Designing a minibinder for the small subunit of anthranilate 1,2-dioxygenase

The target is the small subunit of anthranilate 1,2-dioxygenase from Pseudomonadota, part of a bacterial enzyme that converts anthranilate to catechol. The sequence used may be one domain of it.

Target sequence: MKPTPSPFPPELTREIATLYEDYAAVVDSCNLEEWPGYFTDDCLYRVIPRENYDAGLSHATIYCEGIGMVRDRAAATRDCTVYEPRYLRHFLSGVRISKIESEVIHATGSFLVIESVSDMQPYVLLVGQYVDRIVAGPDGMKFKERSCVYDNYRIFNSLVFPV

The site combines several kinds of surface. One helix carries Met69, Arg71, Asp72, Arg73 and Ala76, mixing charge with small greasy patches. Beside it lie a strand with Tyr63 and Glu65, a loop through Ser58, His59 and Ala60, and a chain end running from Tyr153 to Val160. Glu51 adds negative charge at the edge.

The binder is a 70-residue minibinder that meets this site mainly with its strands.

Starting design: GNEIKKVKVIETEKGGYLIMILFEDDDDDDDVEILLIEIYIFPDGDAIITITYRDKDGRIRTITIRIEAN

A model of the two together, with the target as the first chain:
């Protein structure tokens, strides 16, 4: 069996990669007023362990159904401090479109999030893959679904911030 | 023990509540340790509860429970 992904326009893949980078910059800068704007009204956002995702389970570490829950998480997270000041840095790679179906763009991309806190070496907060459904609208591309599928077997209890 | 580190409660945009309970992670690895409980309560009384914990093998597990008011 041979893989037959149709080539998609390079411009579209570049637009999706830009969306991923812009999103990451917003989250890395803790700009949680802008974060919900990346989602549609009827979105699904979740941060889910690989084992649960592969098994088709809905059990997620972070689960937001609809833009209201995304906005509520942004508000709660803005005021919720678990550690002293810290820096987050997303590294993204391998953004690709897997299919386009009924004007929904299915895309994936690898993520690595490094956290730096005082008195510690930088460490991997989370590593995994975004599995996304993206739609174009008058205000640009937005996530209808973003599943942050993480590979970590162990995580810190500070995993309440957007990924 | 597994002490509470922080509790955050907000009123949601639509008039429900989001309750976040963060626990100290003391890594006493003989028992299951709860790390985070989130309770999202909708205005109609439905709720979504997410419990994140470390099992006896040190793996992070999460459970999402949906509760309907009726």
């Amino acid at each position: 069996m041979k893989p037959t992904p149709s080539p998609f326009p390079p411009e579209l893949t570049r637009e999706i990669a830009t969306l991923y980078e812009d999103y990451a910059a917003v989250v890395d800068s803790c700009n949680l007023e802008e974060w919900p704007g990346y989602f549609t009204d009827d979105c699904l956002y979740r941060v889910i362990p690989r084992e649960n995702y592969d098994a088709g389970l809905s059990h997620a570490t972070i689960y937001c159904e609809g833009i209201g829950m995304v906005r509520d998480r942004a508000a709660a997270t803005r005021d919720c401090t678990v550690y002293e000041p810290r820096y987050l840095r997303h590294f993204l790679s391998g953004v690709r479109i897997s299919k386009i179906e009924s004007e929904v763009i299915h895309a994936t991309g690898s993520f690595l999030v490094i956290e730096s806190v005082s008195d510690m070496q930088p460490y991997v907060l989370l590593v995994g893959q975004y599995v996304d459904r993206i739609v174009a609208g008058p205000d640009g591309m937005k996530f209808k679904e973003r599943s942050c599928v993480y590979d970590n077997y162990r995580i810190f209890n500070s995993l309440v911030f957007p990924v | 023990g597994n002490e509470i580190k922080k509790v955050k409660v907000i009123e949601t945009e639509k008039g429900g509540y989001l309750i976040m309970i963060l626990f100290e992670d003391d890594d006493d690895d003989d028992d299951v340790e709860i790390l985070l409980i989130e309770i999202y309560i909708f205005p109609d009384g439905d709720a979504i509860i997410t419990i994140t914990y470390r099992d006896k093998d040190g793996r992070i597990r999460t459970i999402t429970i949906r509760i309907e008011a009726n």

Structures and binding effects alike are computed here, not measured, and either could be wrong. Each variant is compared with the parent, the best design so far, and replaces it only if it scores higher.

The first variant carries Leu35→Arg. Leu35, on strand 3, rests against the target's Asn157. The variant scores above the starting design and becomes the parent. Arg35 now makes a hydrogen bond to Ser158 through its backbone, while the binder's Phe23 loses its own to Asn157. No contact is listed for the new side chain, so the contacts only partly explain the gain; a charged residue may simply suit a polar, exposed edge better than leucine.

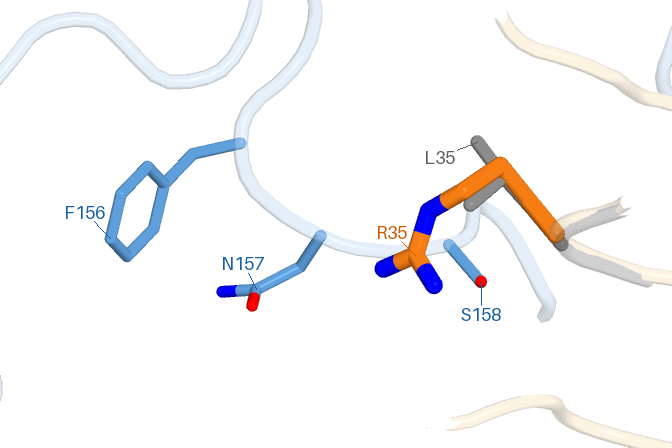
Leu35→Arg beside the target's Phe156, Asn157 and Ser158, with the old side chain gray, the new one orange and the target's residues blue. In every panel, a dashed line is a polar contact in that particular model; only those that persist from model to model count as bonds in the text.

Next is Arg66→Tyr, on strand 5. Arg66 hydrogen-bonds to the target's Tyr63 and forms a salt bridge with Glu65. The swap is expected to hurt binding, and the parent stays. Tyr66 finds no lasting partner on the target. The likely reason is charge: tyrosine cannot replace arginine's attraction to Glu65.

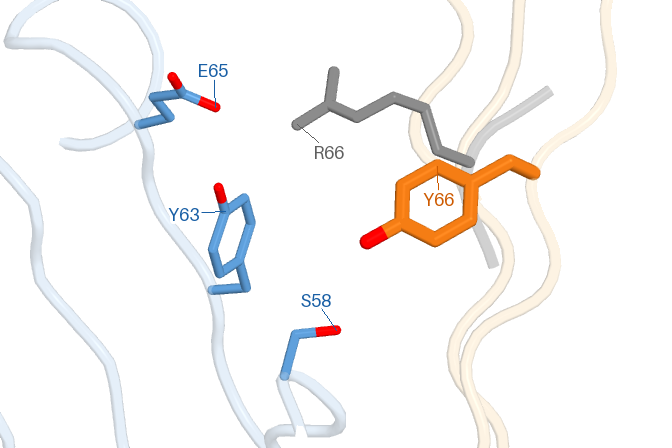
Arg66→Tyr near the target's Ser58, Tyr63 and Glu65.

Ile10→Trp/Ile63→Tyr changes strands 1 and 5. Ile10 sits against the target's Asp72, Ala75 and Ala76, while Ile63 only grazes His59. Predicted affinity decreases, so the parent is kept. Trp10 now lies against Ala76 and Asp79, and Tyr63 of the binder reaches His59 more fully, but the binder's Lys8 loses Ala76 and its Arg66 loses the hydrogen bond to the target's Tyr63. Tryptophan's bulk may disturb its neighbors, though the pair cannot be separated.

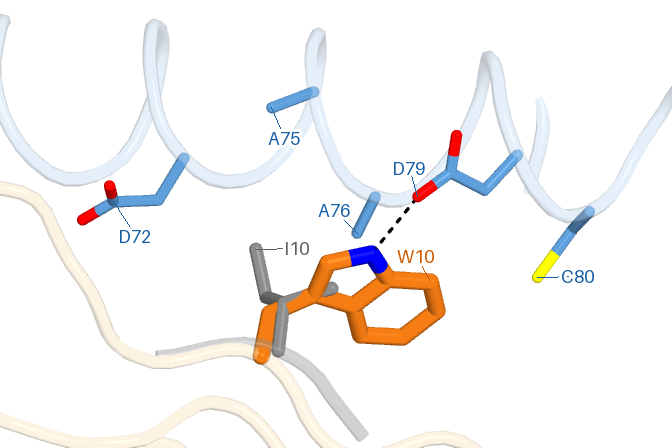
Ile10→Trp by the target's Asp72, Ala75, Ala76, Asp79 and Cys80.

Ile60→Leu/Arg66→Tyr repeats the strand 5 tyrosine with a second swap. Ile60 pairs backbone to backbone with the target's Tyr153 and covers Arg154 and Ile155; Arg66 holds Tyr63 and Glu65. The variant is predicted to be strongly damaging, and the parent remains. Leu60 touches Ile155 and Leu159 but loses the backbone pairing, and Tyr66 again lacks a partner. Since Arg66→Tyr alone costs less, Leu60 probably adds harm of its own.

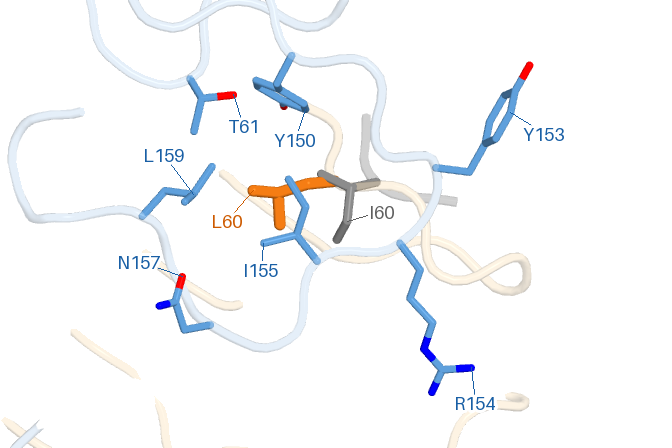
Ile60→Leu among the target's Thr61, Tyr150, Tyr153, Arg154, Ile155, Asn157 and Leu159.

In Arg35→Met/Arg61→Phe, the first residue bonds to Ser158 through its backbone and the second, on strand 5, forms a salt bridge with the target's Glu51. This variant scores below the parent, which is unchanged. Met35 settles against Ile155, whereas Phe61 makes no durable contact. Losing a positive charge opposite Glu51 is a plausible cause, but the two swaps are not tested apart.

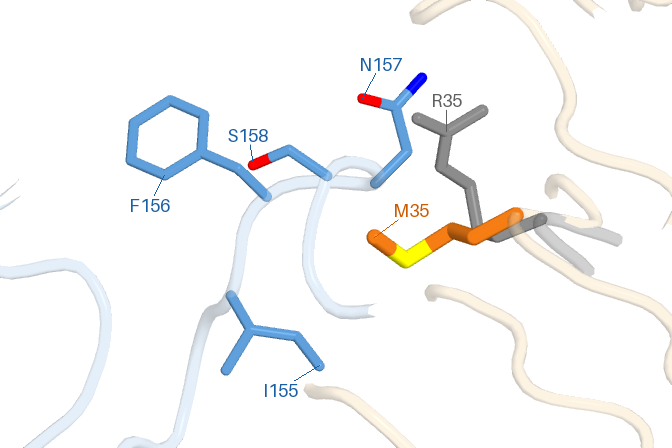
Arg35→Met near the target's Ile155, Phe156, Asn157 and Ser158.

Glu13→Asn/Tyr40→Phe touches the helix-facing side. Glu13, in a loop, lies against the target's Arg71 and bonds to Asp72 through its backbone, despite the like charge there. Tyr40, on strand 3, covers Met69 and Asp72 and hydrogen-bonds to Asp72. The pair is expected to reduce affinity severely; the parent stands. The model gives no reliable placement for this variant, so its new contacts are unknown. Phenylalanine does lack the hydroxyl that tyrosine could offer Asp72, which may contribute.

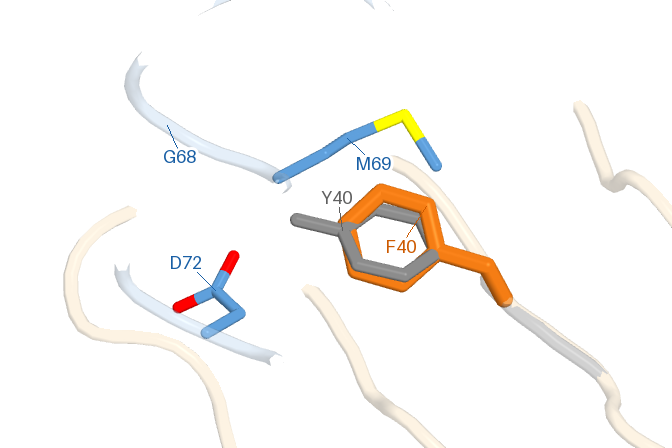
Tyr40→Phe, laid onto the earlier design's pose, by the target's Gly68, Met69 and Asp72.

Arg66→Gln returns to the residue that bonds Tyr63 and Glu65. The swap is predicted to be highly damaging, and the parent is retained. Gln66 holds onto neither partner. Glutamine is polar but neutral, so the result suggests that polarity without positive charge is not enough beside Glu65.

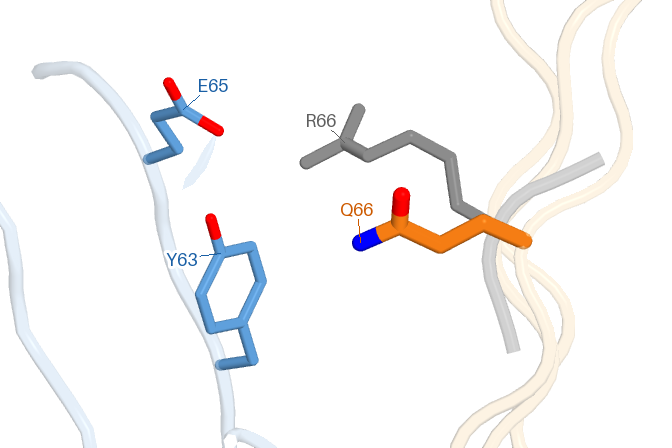
Arg66→Gln beside the target's Tyr63 and Glu65.

Ile60→Thr/Thr64→Met alters two strand 5 positions. Ile60 has the backbone pairing with Tyr153 and its packing on Arg154 and Ile155; Thr64 bonds to His59 through its backbone and to the backbone of Ala60 through its side chain. Predicted affinity increases greatly, and this variant becomes the parent. Thr60 keeps all of isoleucine's contacts and adds a side-chain hydrogen bond to the backbone of Ile155. Met64 keeps the backbone bond to His59 and lies against Ser58 and Tyr63. An extra polar contact and a greasier surface could both help, but their shares are unknown.

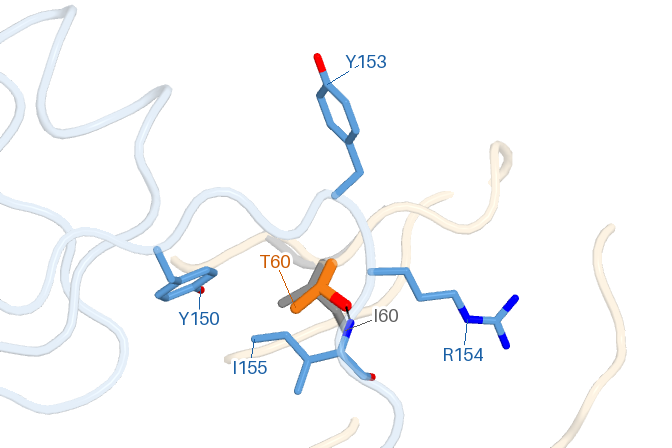
Ile60→Thr by the target's Tyr150, Tyr153, Arg154 and Ile155.

Leu36→His, on strand 3, replaces a leucine that rests on the target's Val160. The swap is predicted to be tolerated, with no real change, so the parent stays. His36 shifts to Ser158, and the binder's Thr62 gains a hydrogen bond to the backbone of Ala60. One modest contact seems to have been traded for another.

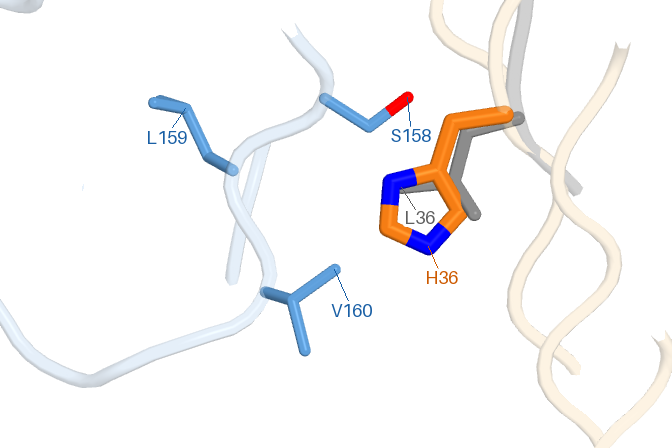
Leu36→His near the target's Ser158, Leu159 and Val160.

Tyr40→Ile tests position 40 alone, where tyrosine covers Met69 and Asp72 and hydrogen-bonds to the latter. The variant is expected to hurt binding, and the parent is kept. Ile40 makes only glancing contact with the target's Tyr63 and Met69. Isoleucine has neither the ring nor the hydroxyl, and losing both probably matters.

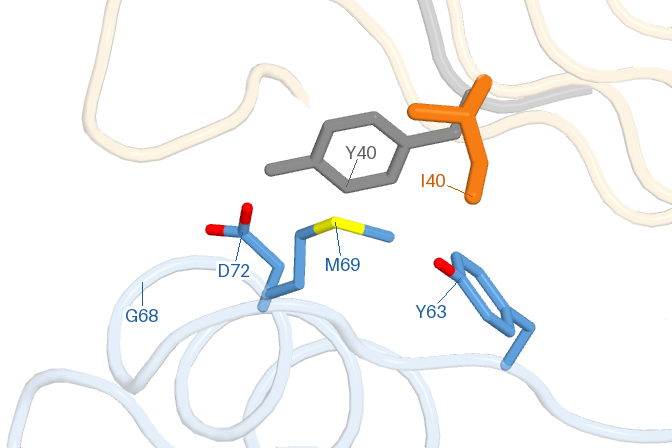
Tyr40→Ile beside the target's Tyr63, Gly68, Met69 and Asp72.

Leu18→Phe/Met64→Thr pairs strand 2 with strand 5. Leu18 just brushes Asp72 and Ala76, while Met64 covers Ser58 and Tyr63. The variant scores level with the parent, which is not replaced. Phe18 makes fuller contact with Asp72, Arg73 and Ala76. Thr64 lies against His59 and regains its side-chain bond to the backbone of Ala60, but the binder's Arg66 loses its bond to Tyr63. Gains and losses may cancel; the pair cannot show which.

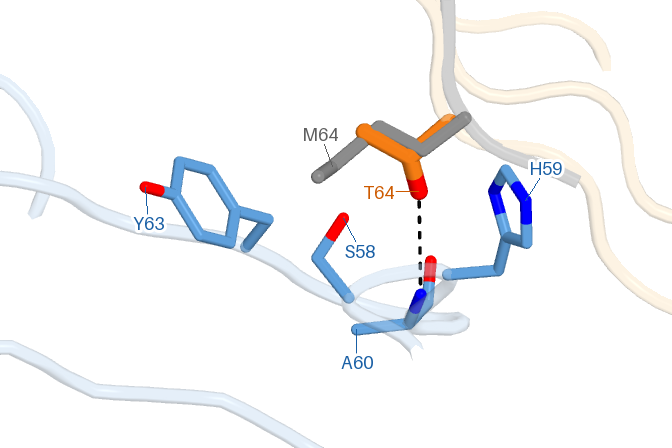
Met64→Thr among the target's Ser58, His59, Ala60 and Tyr63.

Lys6→Ala/Thr60→Met joins strands 1 and 5. Lys6 lies along the target's Val82, and Thr60 has its backbone pairing with Tyr153 plus the side-chain bond to the backbone of Ile155. The variant is predicted to be severely damaging, and the parent stays. Ala6 is too short to keep a contact. Met60 retains the pairing and the packing but not the side-chain hydrogen bond, which methionine cannot make in threonine's way. Either loss could contribute.

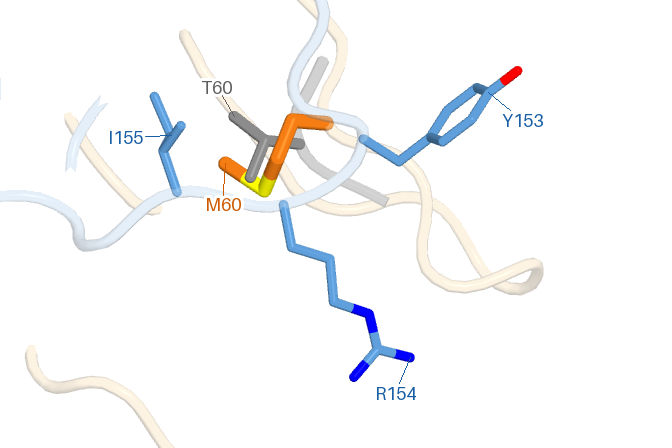
Thr60→Met by the target's Tyr153, Arg154 and Ile155.

With Glu13→Lys/Arg59→Ile, the parent's Glu13 has a salt bridge to the target's Arg71 and a backbone bond to Asp72, and Arg59, on strand 5, sits against Tyr153. Predicted affinity decreases; the parent is unchanged. Lys13 has only slight contact with Asp72, while Ile59 still covers Tyr153. Putting a positive charge near Arg71 is a likely problem, though Ile59 may share the blame.

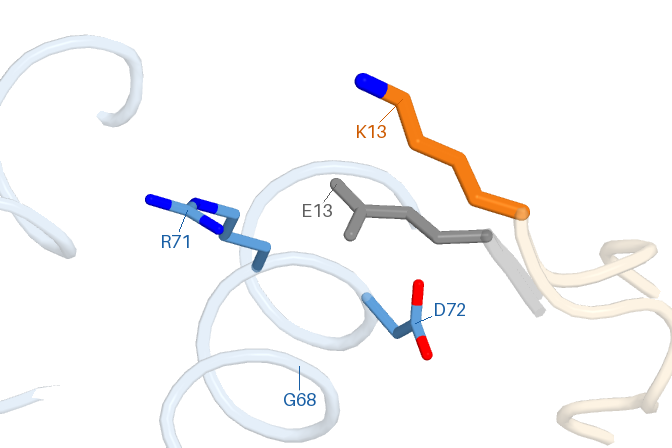
Glu13→Lys near the target's Gly68, Arg71 and Asp72.

Thr50→His/Met64→Phe changes strands 4 and 5. Thr50 skims Ala60 and Thr61; Met64 covers Ser58 and Tyr63. The variant scores far below the parent, which remains. Yet His50 now lies against Tyr63, and Phe64 reaches Ser58, His59 and Tyr63 while keeping its backbone bond to His59. The contacts do not explain the loss. Crowding by two larger rings is one possibility.

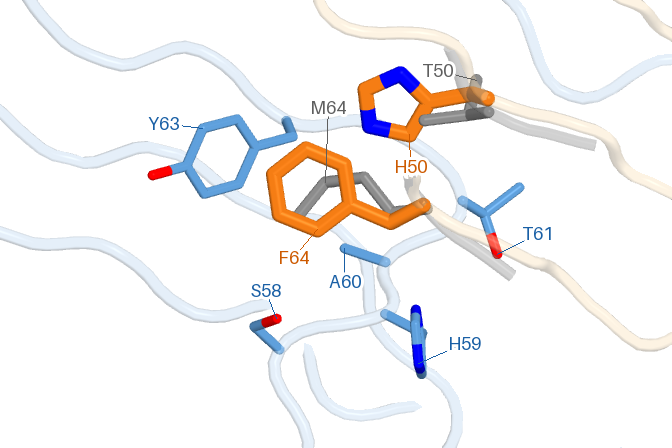
Thr50→His/Met64→Phe around the target's Ser58, His59, Ala60, Thr61 and Tyr63.

Gly58→Asn/Ile63→Phe affects two lightly used places on strand 5: Gly58 grazes Arg154, and Ile63 grazes His59. The pair is predicted to be tolerated, neither better nor worse, and the parent stays. Asn58 remains a marginal contact, and Phe63 rests more firmly on His59. That extra contact seems to buy little.

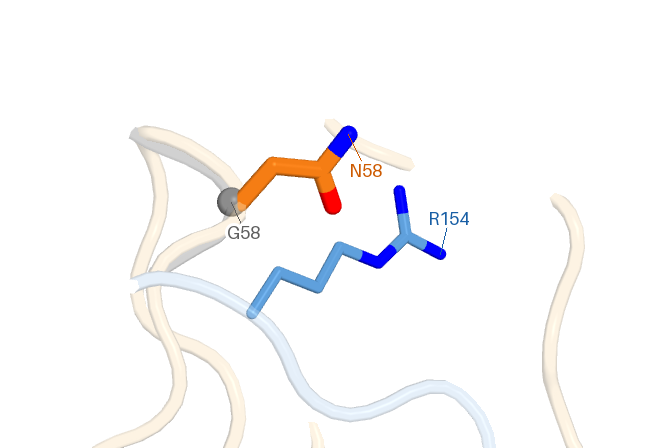
Gly58→Asn beside the target's Arg154.

Leu18→Phe/Thr62→Val brings back the strand 2 phenylalanine with a different partner. Leu18 only skims Asp72 and Ala76, and Thr62, on strand 5, covers His59, Ala60 and Thr61. The variant is expected to enhance affinity and becomes the parent. Phe18 again spreads over Asp72, Arg73 and Ala76, and Val62 keeps threonine's contacts while adding Pro49. Greater nonpolar contact is a reasonable explanation, but the two contributions are not separated.

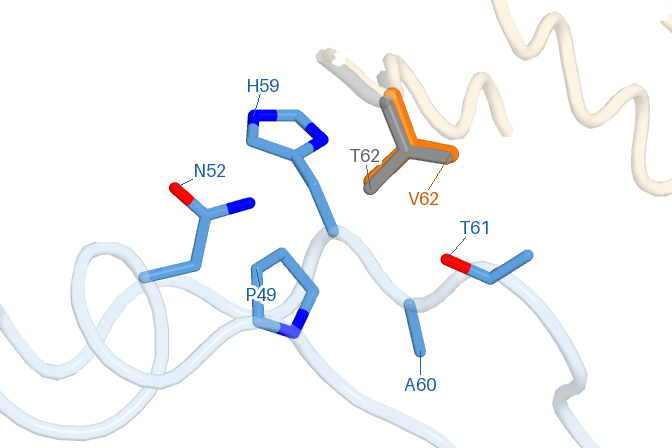
Thr62→Val among the target's Pro49, Asn52, His59, Ala60 and Thr61.

Ile63→Leu alters the residue that grazes His59. The swap makes no appreciable difference to the predicted affinity, and the parent is kept. Leu63 touches His59 just as lightly, as expected for a side chain of the same size and character.

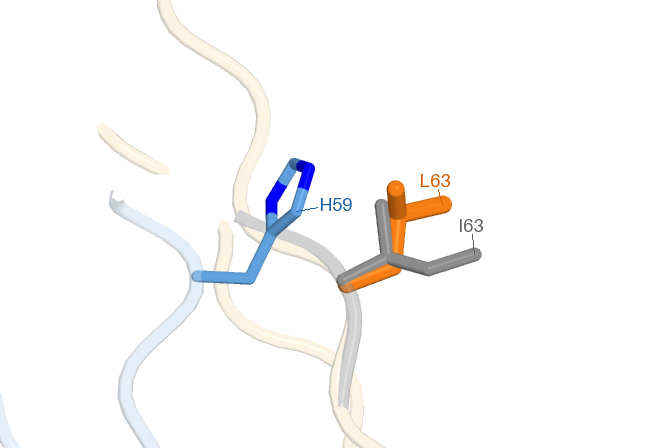
Ile63→Leu near the target's His59.

Leu36→Tyr/Glu38→Arg changes strand 3. Leu36 rests on Val160, and Glu38 forms a salt bridge with the target's Arg73. The variant is predicted to be greatly damaging, and the parent stands. Tyr36 and Arg38 both gain side-chain hydrogen bonds to the target's backbone, Tyr36 at Asn157 and Ser158, Arg38 at Ser158 and Leu159. However, Arg38 now sits near Arg73, and that repulsion may outweigh the new bonds.

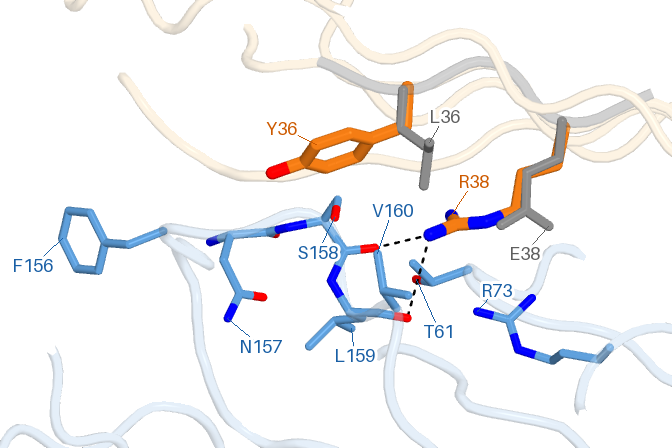
Leu36→Tyr/Glu38→Arg by the target's Thr61, Arg73, Phe156, Asn157, Ser158, Leu159 and Val160.

The best design overall is therefore the Leu18→Phe/Thr62→Val variant, which also carries Arg35, Thr60 and Met64. It scores far above the starting design.

Final design: GNEIKKVKVIETEKGGYFIMILFEDDDDDDDVEIRLIEIYIFPDGDAIITITYRDKDGRTRVIMIRIEAN

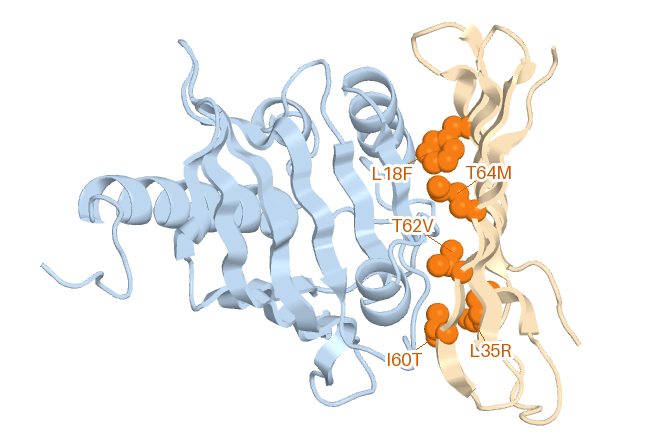
The whole final complex, target pale blue and binder pale orange, with the side chains that differ from the start as orange spheres.

For this target, the predictions favor matching charge first. Arg66 belongs beside Glu65, since neither tyrosine nor glutamine replaces it. Glu38 facing Arg73 and Glu13 facing Arg71 look worth keeping, as does Arg61 opposite Glu51, though their replacements were tried only in pairs. Position 40 wants tyrosine, with its ring over Met69 and its hydrogen bond to Asp72; isoleucine alone loses ground. At position 60, threonine combines backbone pairing with a side-chain bond, while leucine and methionine appear only in losing pairs. Phe18 and Val62 together favor broader nonpolar contact, and Met64 arrives with a large gain, yet threonine there is tolerated alongside Phe18. Arg35 improves on leucine for reasons the contacts leave partly open. Positions 36 and 63 accept some changes and offer little by themselves. What to avoid is like charge against the helix's arginines, neutral replacements for Arg66, and the assumption that a bigger side chain or more contacts must mean tighter predicted binding.